User: What is the target, and where does the binder sit?

Advisor: It is the bacterial toxin HigB-2. The site is mostly helical, bordered by a strand and loops. All structures and outcomes here come from computation, not experiment.

User: The target sequence is: MKLLKWIGSSKKDLRKFPKEVQEAIGFALRRAQEGKKYNNAKRLKGIKATELIERDRSGTYRAVYTTEIKNIVYVLHAFQKKSKRGIKTPIQEINLIKQRLKEVKILNNQVKK

The starting minibinder, with 73 residues, is: QLIKIDLKFAQKILDLVYAIGEKTGSPHEATKEAIEIFKKEGSEDSKKAAADLESLLNNKNGWLEFLDKYQPQ

The two are predicted to dock like this:
């Protein structure tokens, strides 16, 4: 079973989500740790990361993780999409995901040496 | 509290919840259904499983704390 690691404020941000959203995301993250897929997980185009999308009466919530680096699930970002228009991840969130993915790669290169 | 669950026992509980959640698409309802299954089974281990799942459902951050606590060493 893979380890689970939280990057930046990702756990703190996820703890703010509604209980049912936390349950759904938690269930999916445990699946990722077991090397199994969950129905609500979609790969981000052009980024080696997976996005979970959970809808609630209070809004749409997203969590982004990667399993592509070592035998670890890295949770890169968790956020509520504030705009109700469109399904695309806002560019601000994409930029943070890319930054945190670079940080994970640096950490793993340092461990290799 | 979730801190008393050992890793093997926690894995069995999650395997049941996962199997139900895969079919229903609702982790919350799957956890509720698993609680009822363990209560009907009635052994001391099953009663403990039901109590631990109830505590997990009743705490806002229960799943996140469970994930952090019950990782491989």
């Amino acid at each position: 079973m893979k380890l689970l690691k939280w990057i930046g404020s990702s756990k703190k941000d996820l703890r703010k989500f509604p209980k049912e959203v936390q349950e759904a995301i938690g269930f999916a993250l445990r699946r990722a740790q077991e090397g199994k897929k969950y129905n609500n997980a979609k790969r981000l185009k052009g980024i080696k990361a997976t996005e979970l999308i959970e809808r609630d009466r209070s809004g749409t919530y997203r969590a982004v993780y990667t399993t592509e680096i070592k035998n670890i699930v890295y949770v890169l970002h968790a956020f509520q999409k504030k705009s109700k228009r469109g399904i695309k991840t806002p560019i601000q969130e994409i930029n943070l995901i890319k930054q945190r993915l670079k940080e994970v790669k640096i950490l793993n290169n340092q461990v290799k040496k | 509290q979730l801190i008393k669950i050992d890793l093997k026992f926690a894995q069995k509980i999650l395997d049941l919840v996962y199997a139900i959640g895969e079919k229903t698409g609702s982790p919350h309802e799957a956890t509720k259904e698993a609680i009822e299954i363990f209560k009907k089974e009635g052994s001391e281990d099953s009663k403990k499983a039901a109590a631990d799942l109830e505590s997990l459902l009743n705490n806002k951050n229960g799943w996140l704390e469970f994930l952090d606590k019950y990782q491989p060493q």

Could the binder swaps Leu56Ala/Gln71Tyr weaken the interaction?

Advisor: Yes, greatly, the prediction says, so the start remains the incumbent, our best so far. Leu56 only grazes target Lys19, while Gln71 packs against target Leu4 and hydrogen-bonds to its backbone. The candidate has no reliable pose, and neither swap can be singled out.

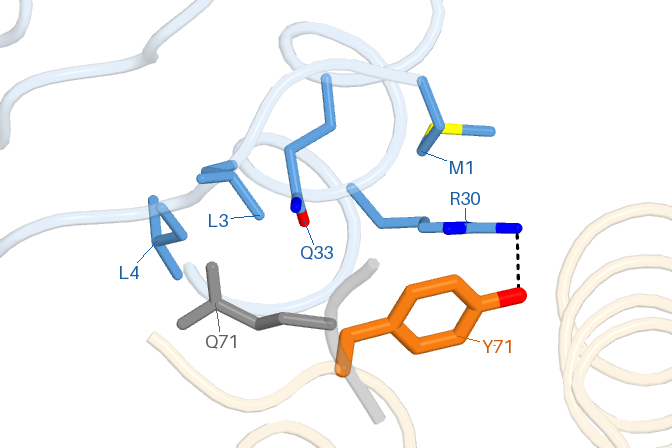
Gln71Tyr near target Leu4 and Arg30, with the old side chain gray, the new one orange and target residues blue. Dashes in these pictures mark polar contacts in a single prediction; the text goes by what most predictions agree on, which may be fewer bonds.

User: Is Leu64Ala likely to hurt the interaction?

Advisor: Yes, it likely does. Leu64 nestles against target Trp6, Leu14 and Arg15, and with alanine no dependable pose emerges. A methyl group is probably too small for this largely hydrophobic patch.

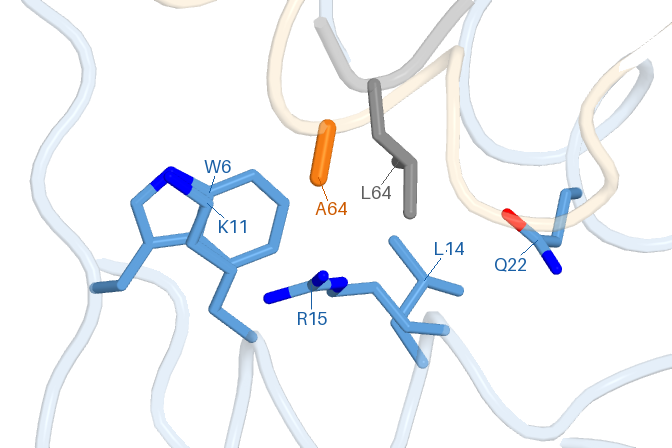
Leu64Ala beside target Trp6, Leu14 and Arg15.

User: Does Gly21Ala/Thr31Ile make a better or a worse binder?

Advisor: A far better one, as modelled, and the new incumbent. In helix 1, Gly21 hardly reaches target Phe27, whereas alanine packs against it. In helix 2, Thr31 has no lasting contact, whereas isoleucine meets target Glu23. Added nonpolar surface and alanine's preference for helices may both help, but the credit is shared.

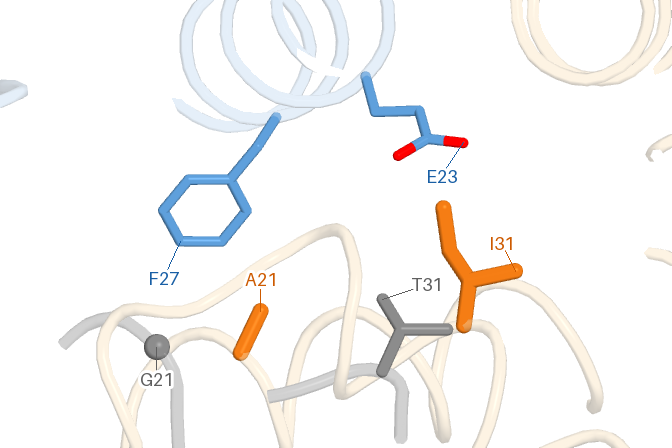
Gly21Ala/Thr31Ile with target Glu23 and Phe27.

User: Could His28Asn/Gln71Phe weaken binding?

Advisor: Yes, a large loss is predicted. His28 hydrogen-bonds to target Glu20 and Glu23, and phenylalanine's side chain cannot replace Gln71's bond to target Leu4. The pose becomes uncertain, and either swap could be responsible.

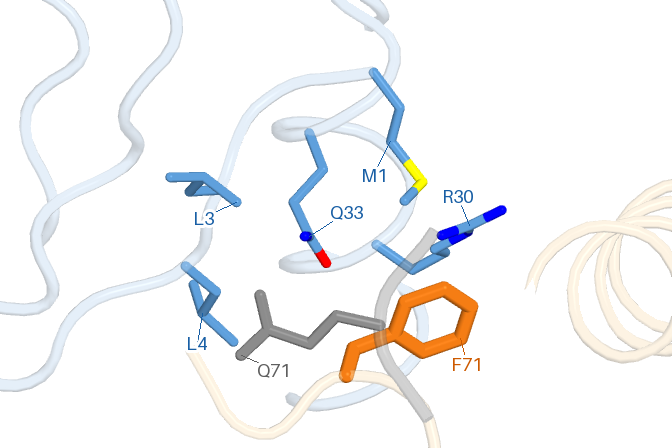
Gln71Phe near target Leu3, Leu4 and Arg30.

User: Would Glu65Gln/Asp68Thr hurt?

Advisor: Yes, it is expected to. In helix 4, Glu65 forms salt bridges with target Lys11 and Arg15, while Asp68 pairs with that lysine and hydrogen-bonds to target Trp6. The neutral replacements keep almost none of this, suggesting that this basic patch favors negative charge.

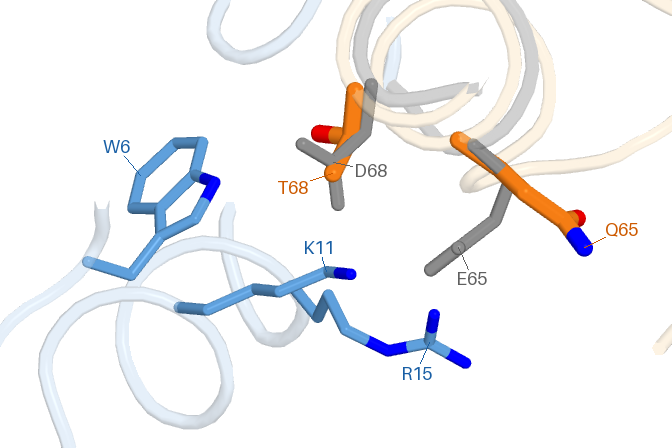
Glu65Gln/Asp68Thr facing target Trp6, Lys11 and Arg15.

User: Better or worse with Leu14Pro/Ala21Leu?

Advisor: Worse, by prediction. Binder Leu14 rests on target Arg30, a contact proline gives up, while Leu21 still meets target Phe27. Proline may distort helix 1, though it is not tested alone.

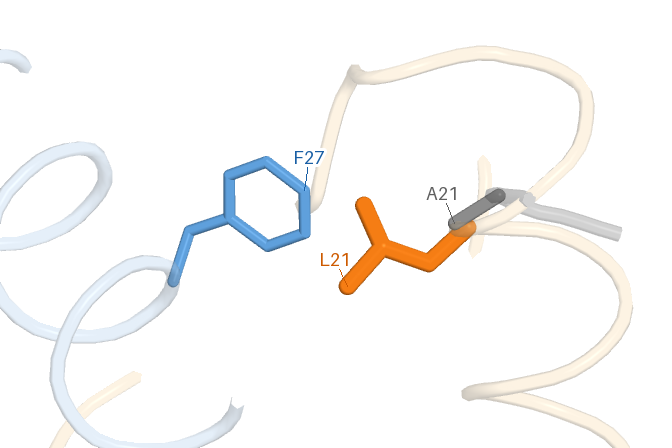
Ala21Leu beside target Phe27, with the old binder overlaid on the new pose.

User: Could Val17Ala weaken the interaction?

Advisor: Unlikely; it should strengthen it, and it becomes the incumbent. Val17 has no persistent contact at this stage, yet alanine packs against target Phe27. Binder Tyr18 also gains hydrogen bonds to the backbone of target Phe27 and Arg31. The smaller side chain perhaps lets helix 1 settle more snugly.

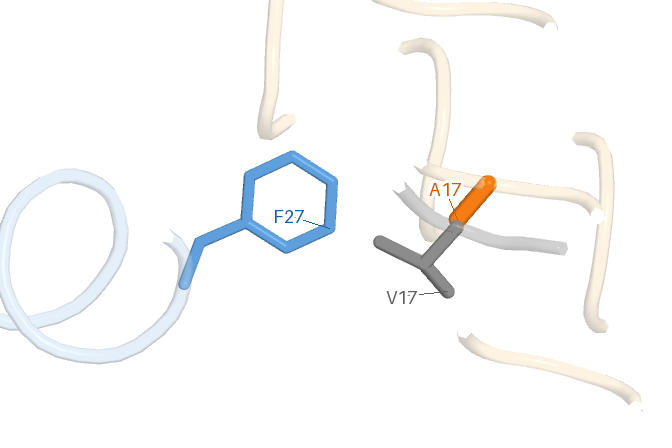
Val17Ala beside target Phe27, with the old binder overlaid on the new pose.

User: Is Lys60Gln likely to hurt?

Advisor: No, binding probably stays the same, so the incumbent stands. This loop lysine only brushes target Lys19, and glutamine only brushes target Gln22, so little is at stake.

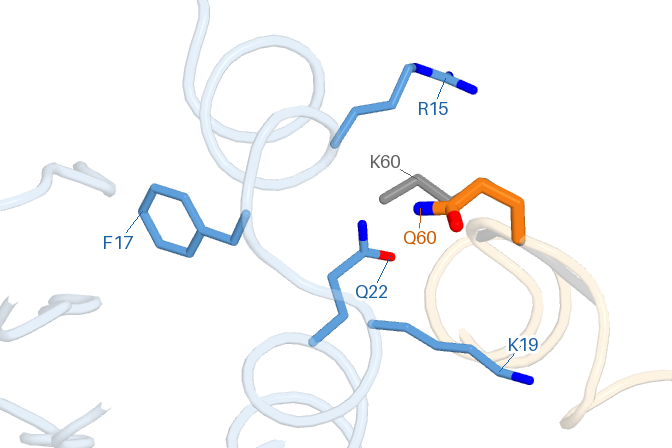
Lys60Gln near target Lys19 and Gln22.

User: Does Glu22Ala make the binder better or worse?

Advisor: Neither; predicted binding is comparable, and the swap is not kept. Binder Glu22 has a salt bridge with target Arg31, while alanine makes no stable contact. That bridge seems dispensable, as solvent-exposed ones often are.

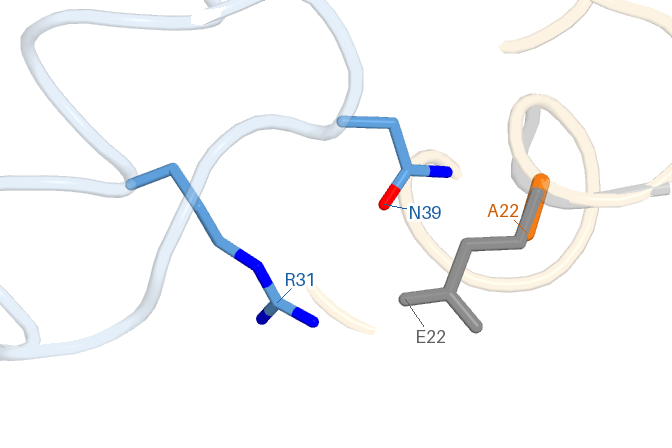
Glu22Ala near target Arg31 and Asn39.

User: Could Asp15Glu/Asn61Asp weaken the interaction?

Advisor: Unlikely; it should stay similar, leaving the incumbent in place. Glu15 gains a salt bridge with target Arg31 but, like Asp15, lies near the negative target Glu34. Asp61 trades Asn61's hydrogen bond to target Gln22 for a salt bridge with target Arg15. Binder Glu22 loses its bridge, so gains and losses may cancel.

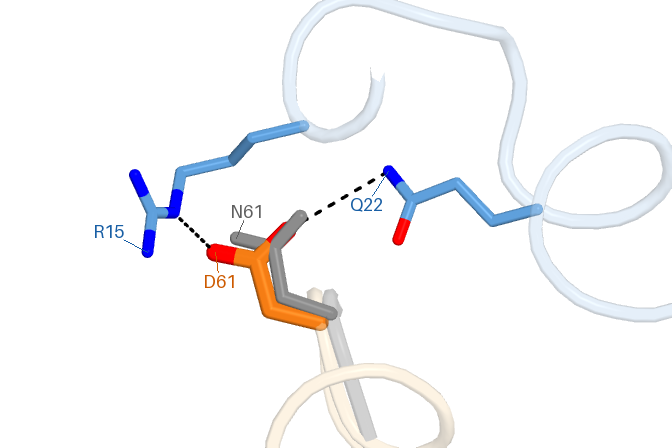
Asn61Asp with target Arg15 and Gln22.

User: Would Trp63Met/Tyr70Ala hurt?

Advisor: No, it should actually help, and it takes over as incumbent. In helix 4, Trp63 lies against target Glu23, Gly26 and Phe27; methionine covers target Gln22, Glu23 and Gly26. Ala70 retains Tyr70's backbone hydrogen bond to target Arg30, which needs no ring. Binder Leu14 now reaches target Phe27. Flexible methionine may fit more easily, but either swap could drive the gain.

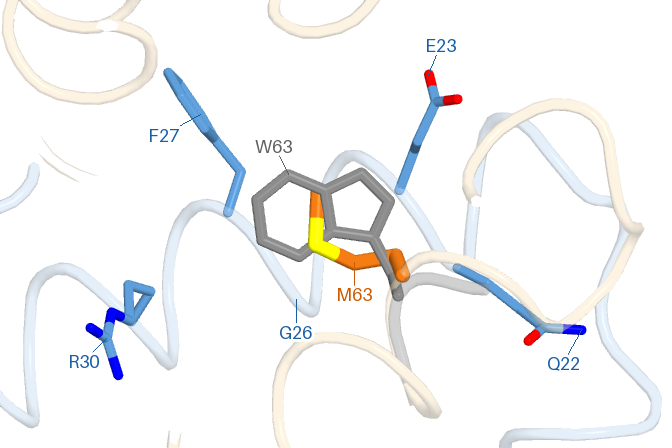
Trp63Met among target Gln22, Glu23, Gly26 and Phe27.

User: Better or worse with Lys60Ala/Leu64His?

Advisor: Far worse, as computed, with no trustworthy pose. In this incumbent, Lys60 leans on target Lys19, and Leu64 still covers the patch at target Trp6. Polar histidine plausibly suits that patch poorly, though Lys60Ala may contribute.

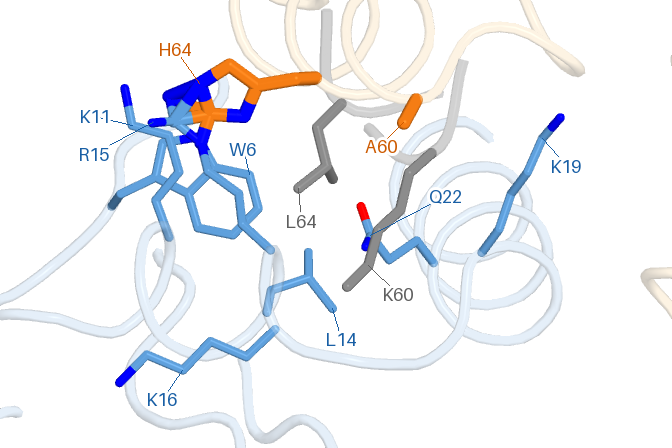
Lys60Ala/Leu64His near target Trp6, Leu14, Arg15 and Lys19.

User: Could Ala17Val weaken binding?

Advisor: Yes, it likely weakens it sharply. Valine, like alanine, touches target Phe27, but binder Leu64 loses target Trp6 and binder Lys60 loses target Lys19, despite some new contacts elsewhere. Extra branched bulk here appears to shift the whole binder.

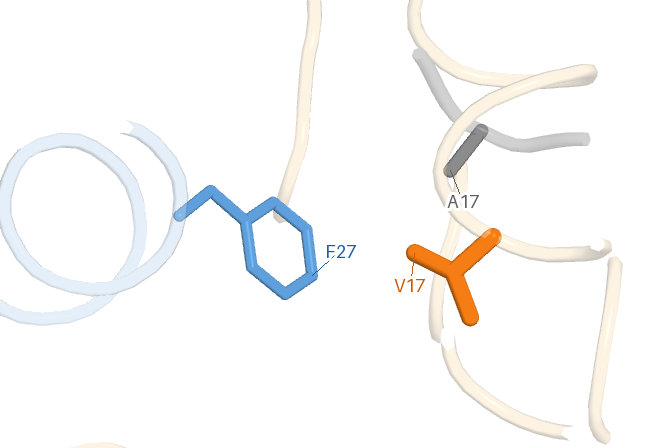
Ala17Val against target Phe27.

User: Is Ala17Met/His28Phe likely to hurt?

Advisor: Yes, a severe loss is predicted, and no convincing pose remains. Methionine may crowd target Phe27 where alanine fits, and phenylalanine cannot make His28's hydrogen bonds to target Glu20 and Glu23. The effects cannot be separated.

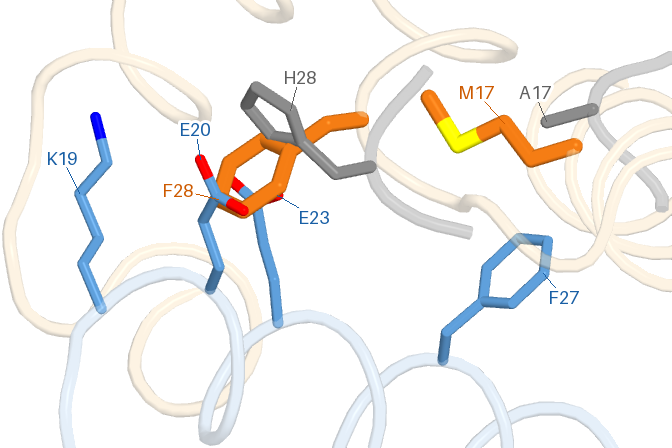
Ala17Met/His28Phe near target Glu20, Glu23 and Phe27, with the candidate overlaid on the earlier pose.

User: Does Lys60Trp/Leu64Phe make a better or a worse binder?

Advisor: A much worse one, in the model. Trp60 moves from target Lys19 to Arg15. Phe64 keeps target Trp6 and Leu14 but leaves Arg15 for Gln22, Ile25 and Gly26. Binder Asn61 loses its hydrogen bonds to target Arg15, so the rings may be displacing useful contacts.

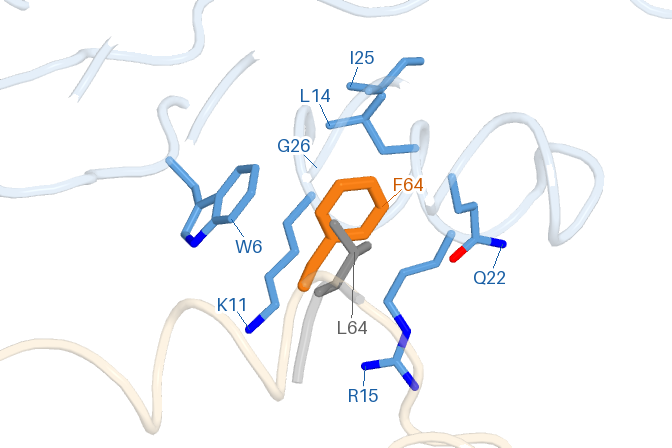
Leu64Phe among target Trp6, Leu14, Gln22, Ile25 and Gly26.

User: Could Ala21Met/Asn59Leu weaken the interaction?

Advisor: Unlikely; it should stay similar, and the incumbent holds. Met21 keeps alanine's contact with target Phe27 and adds target Tyr38, while loop position 59 only skims target Lys19 either way. Position 21 apparently has room for a longer side chain.

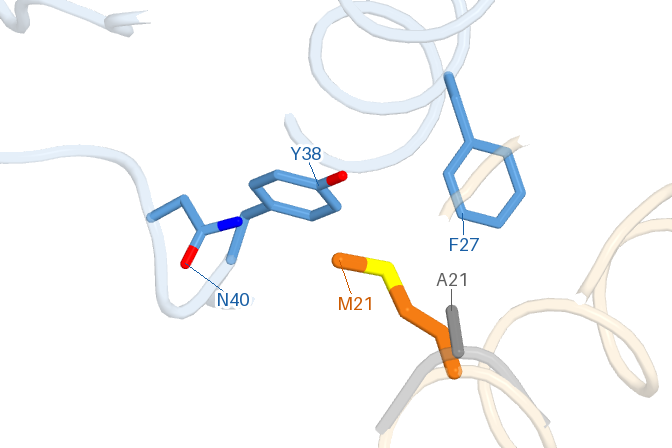
Ala21Met with target Phe27 and Tyr38.

User: Would Ala17Val/Pro27Ala hurt?

Advisor: Yes, it is expected to hurt badly. Val17 still touches target Phe27, and binder Ala27 keeps proline's contacts with target Ala24 and Phe27. Binder Tyr18, however, loses its hydrogen bond to the backbone of target Arg31. Ala17Val alone causes a large predicted drop, so proline's own role is unclear.

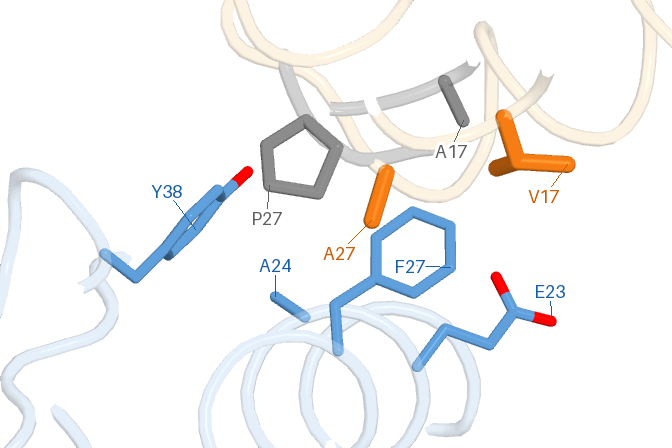
Ala17Val/Pro27Ala near target Ala24 and Phe27.

User: Which design is best overall?

Advisor: The incumbent carrying Val17Ala/Gly21Ala/Thr31Ile/Trp63Met/Tyr70Ala. It is predicted to bind far better than the start, with a confidently modelled interface.

Its sequence is: QLIKIDLKFAQKILDLAYAIAEKTGSPHEAIKEAIEIFKKEGSEDSKKAAADLESLLNNKNGMLEFLDKAQPQ

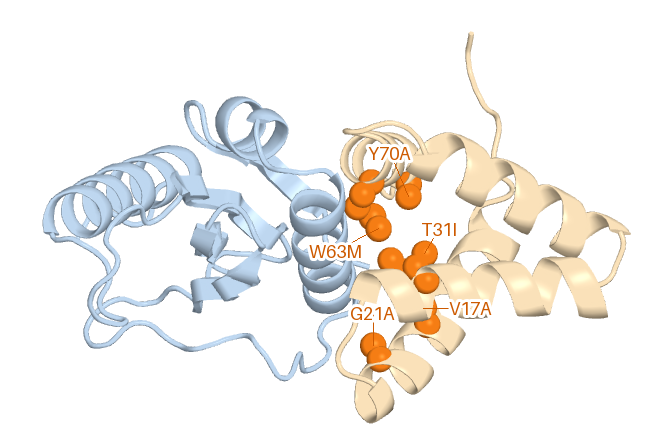
The final complex, with the target pale blue, the binder pale orange and changed side chains as orange spheres.

User: What does this target want from a binder?

Advisor: The predictions favor close nonpolar packing around target Phe27, supplied by binder Leu14, Ala17, Tyr18, Ala21, Pro27 and Ile31. Position 17 does best small, while 21 seems to accept more length. In helix 4, they favor Leu64 against target Trp6, Leu14 and Arg15, Met63 together with Ala70, and acids at 65 and 68 near the target's basic patch.

Hydrogen bonding from binder His28, Asn61 and Gln71 looks worth keeping, although these are only changed in pairs, and aspartate at 61 appears tolerated. Binder Glu22 seems expendable.

The clearest things to avoid are valine at 17 and alanine at 64. On evidence from paired swaps, the predictions also disfavor rings at 64 or 71, proline at 14, and neutralizing 65 and 68 together.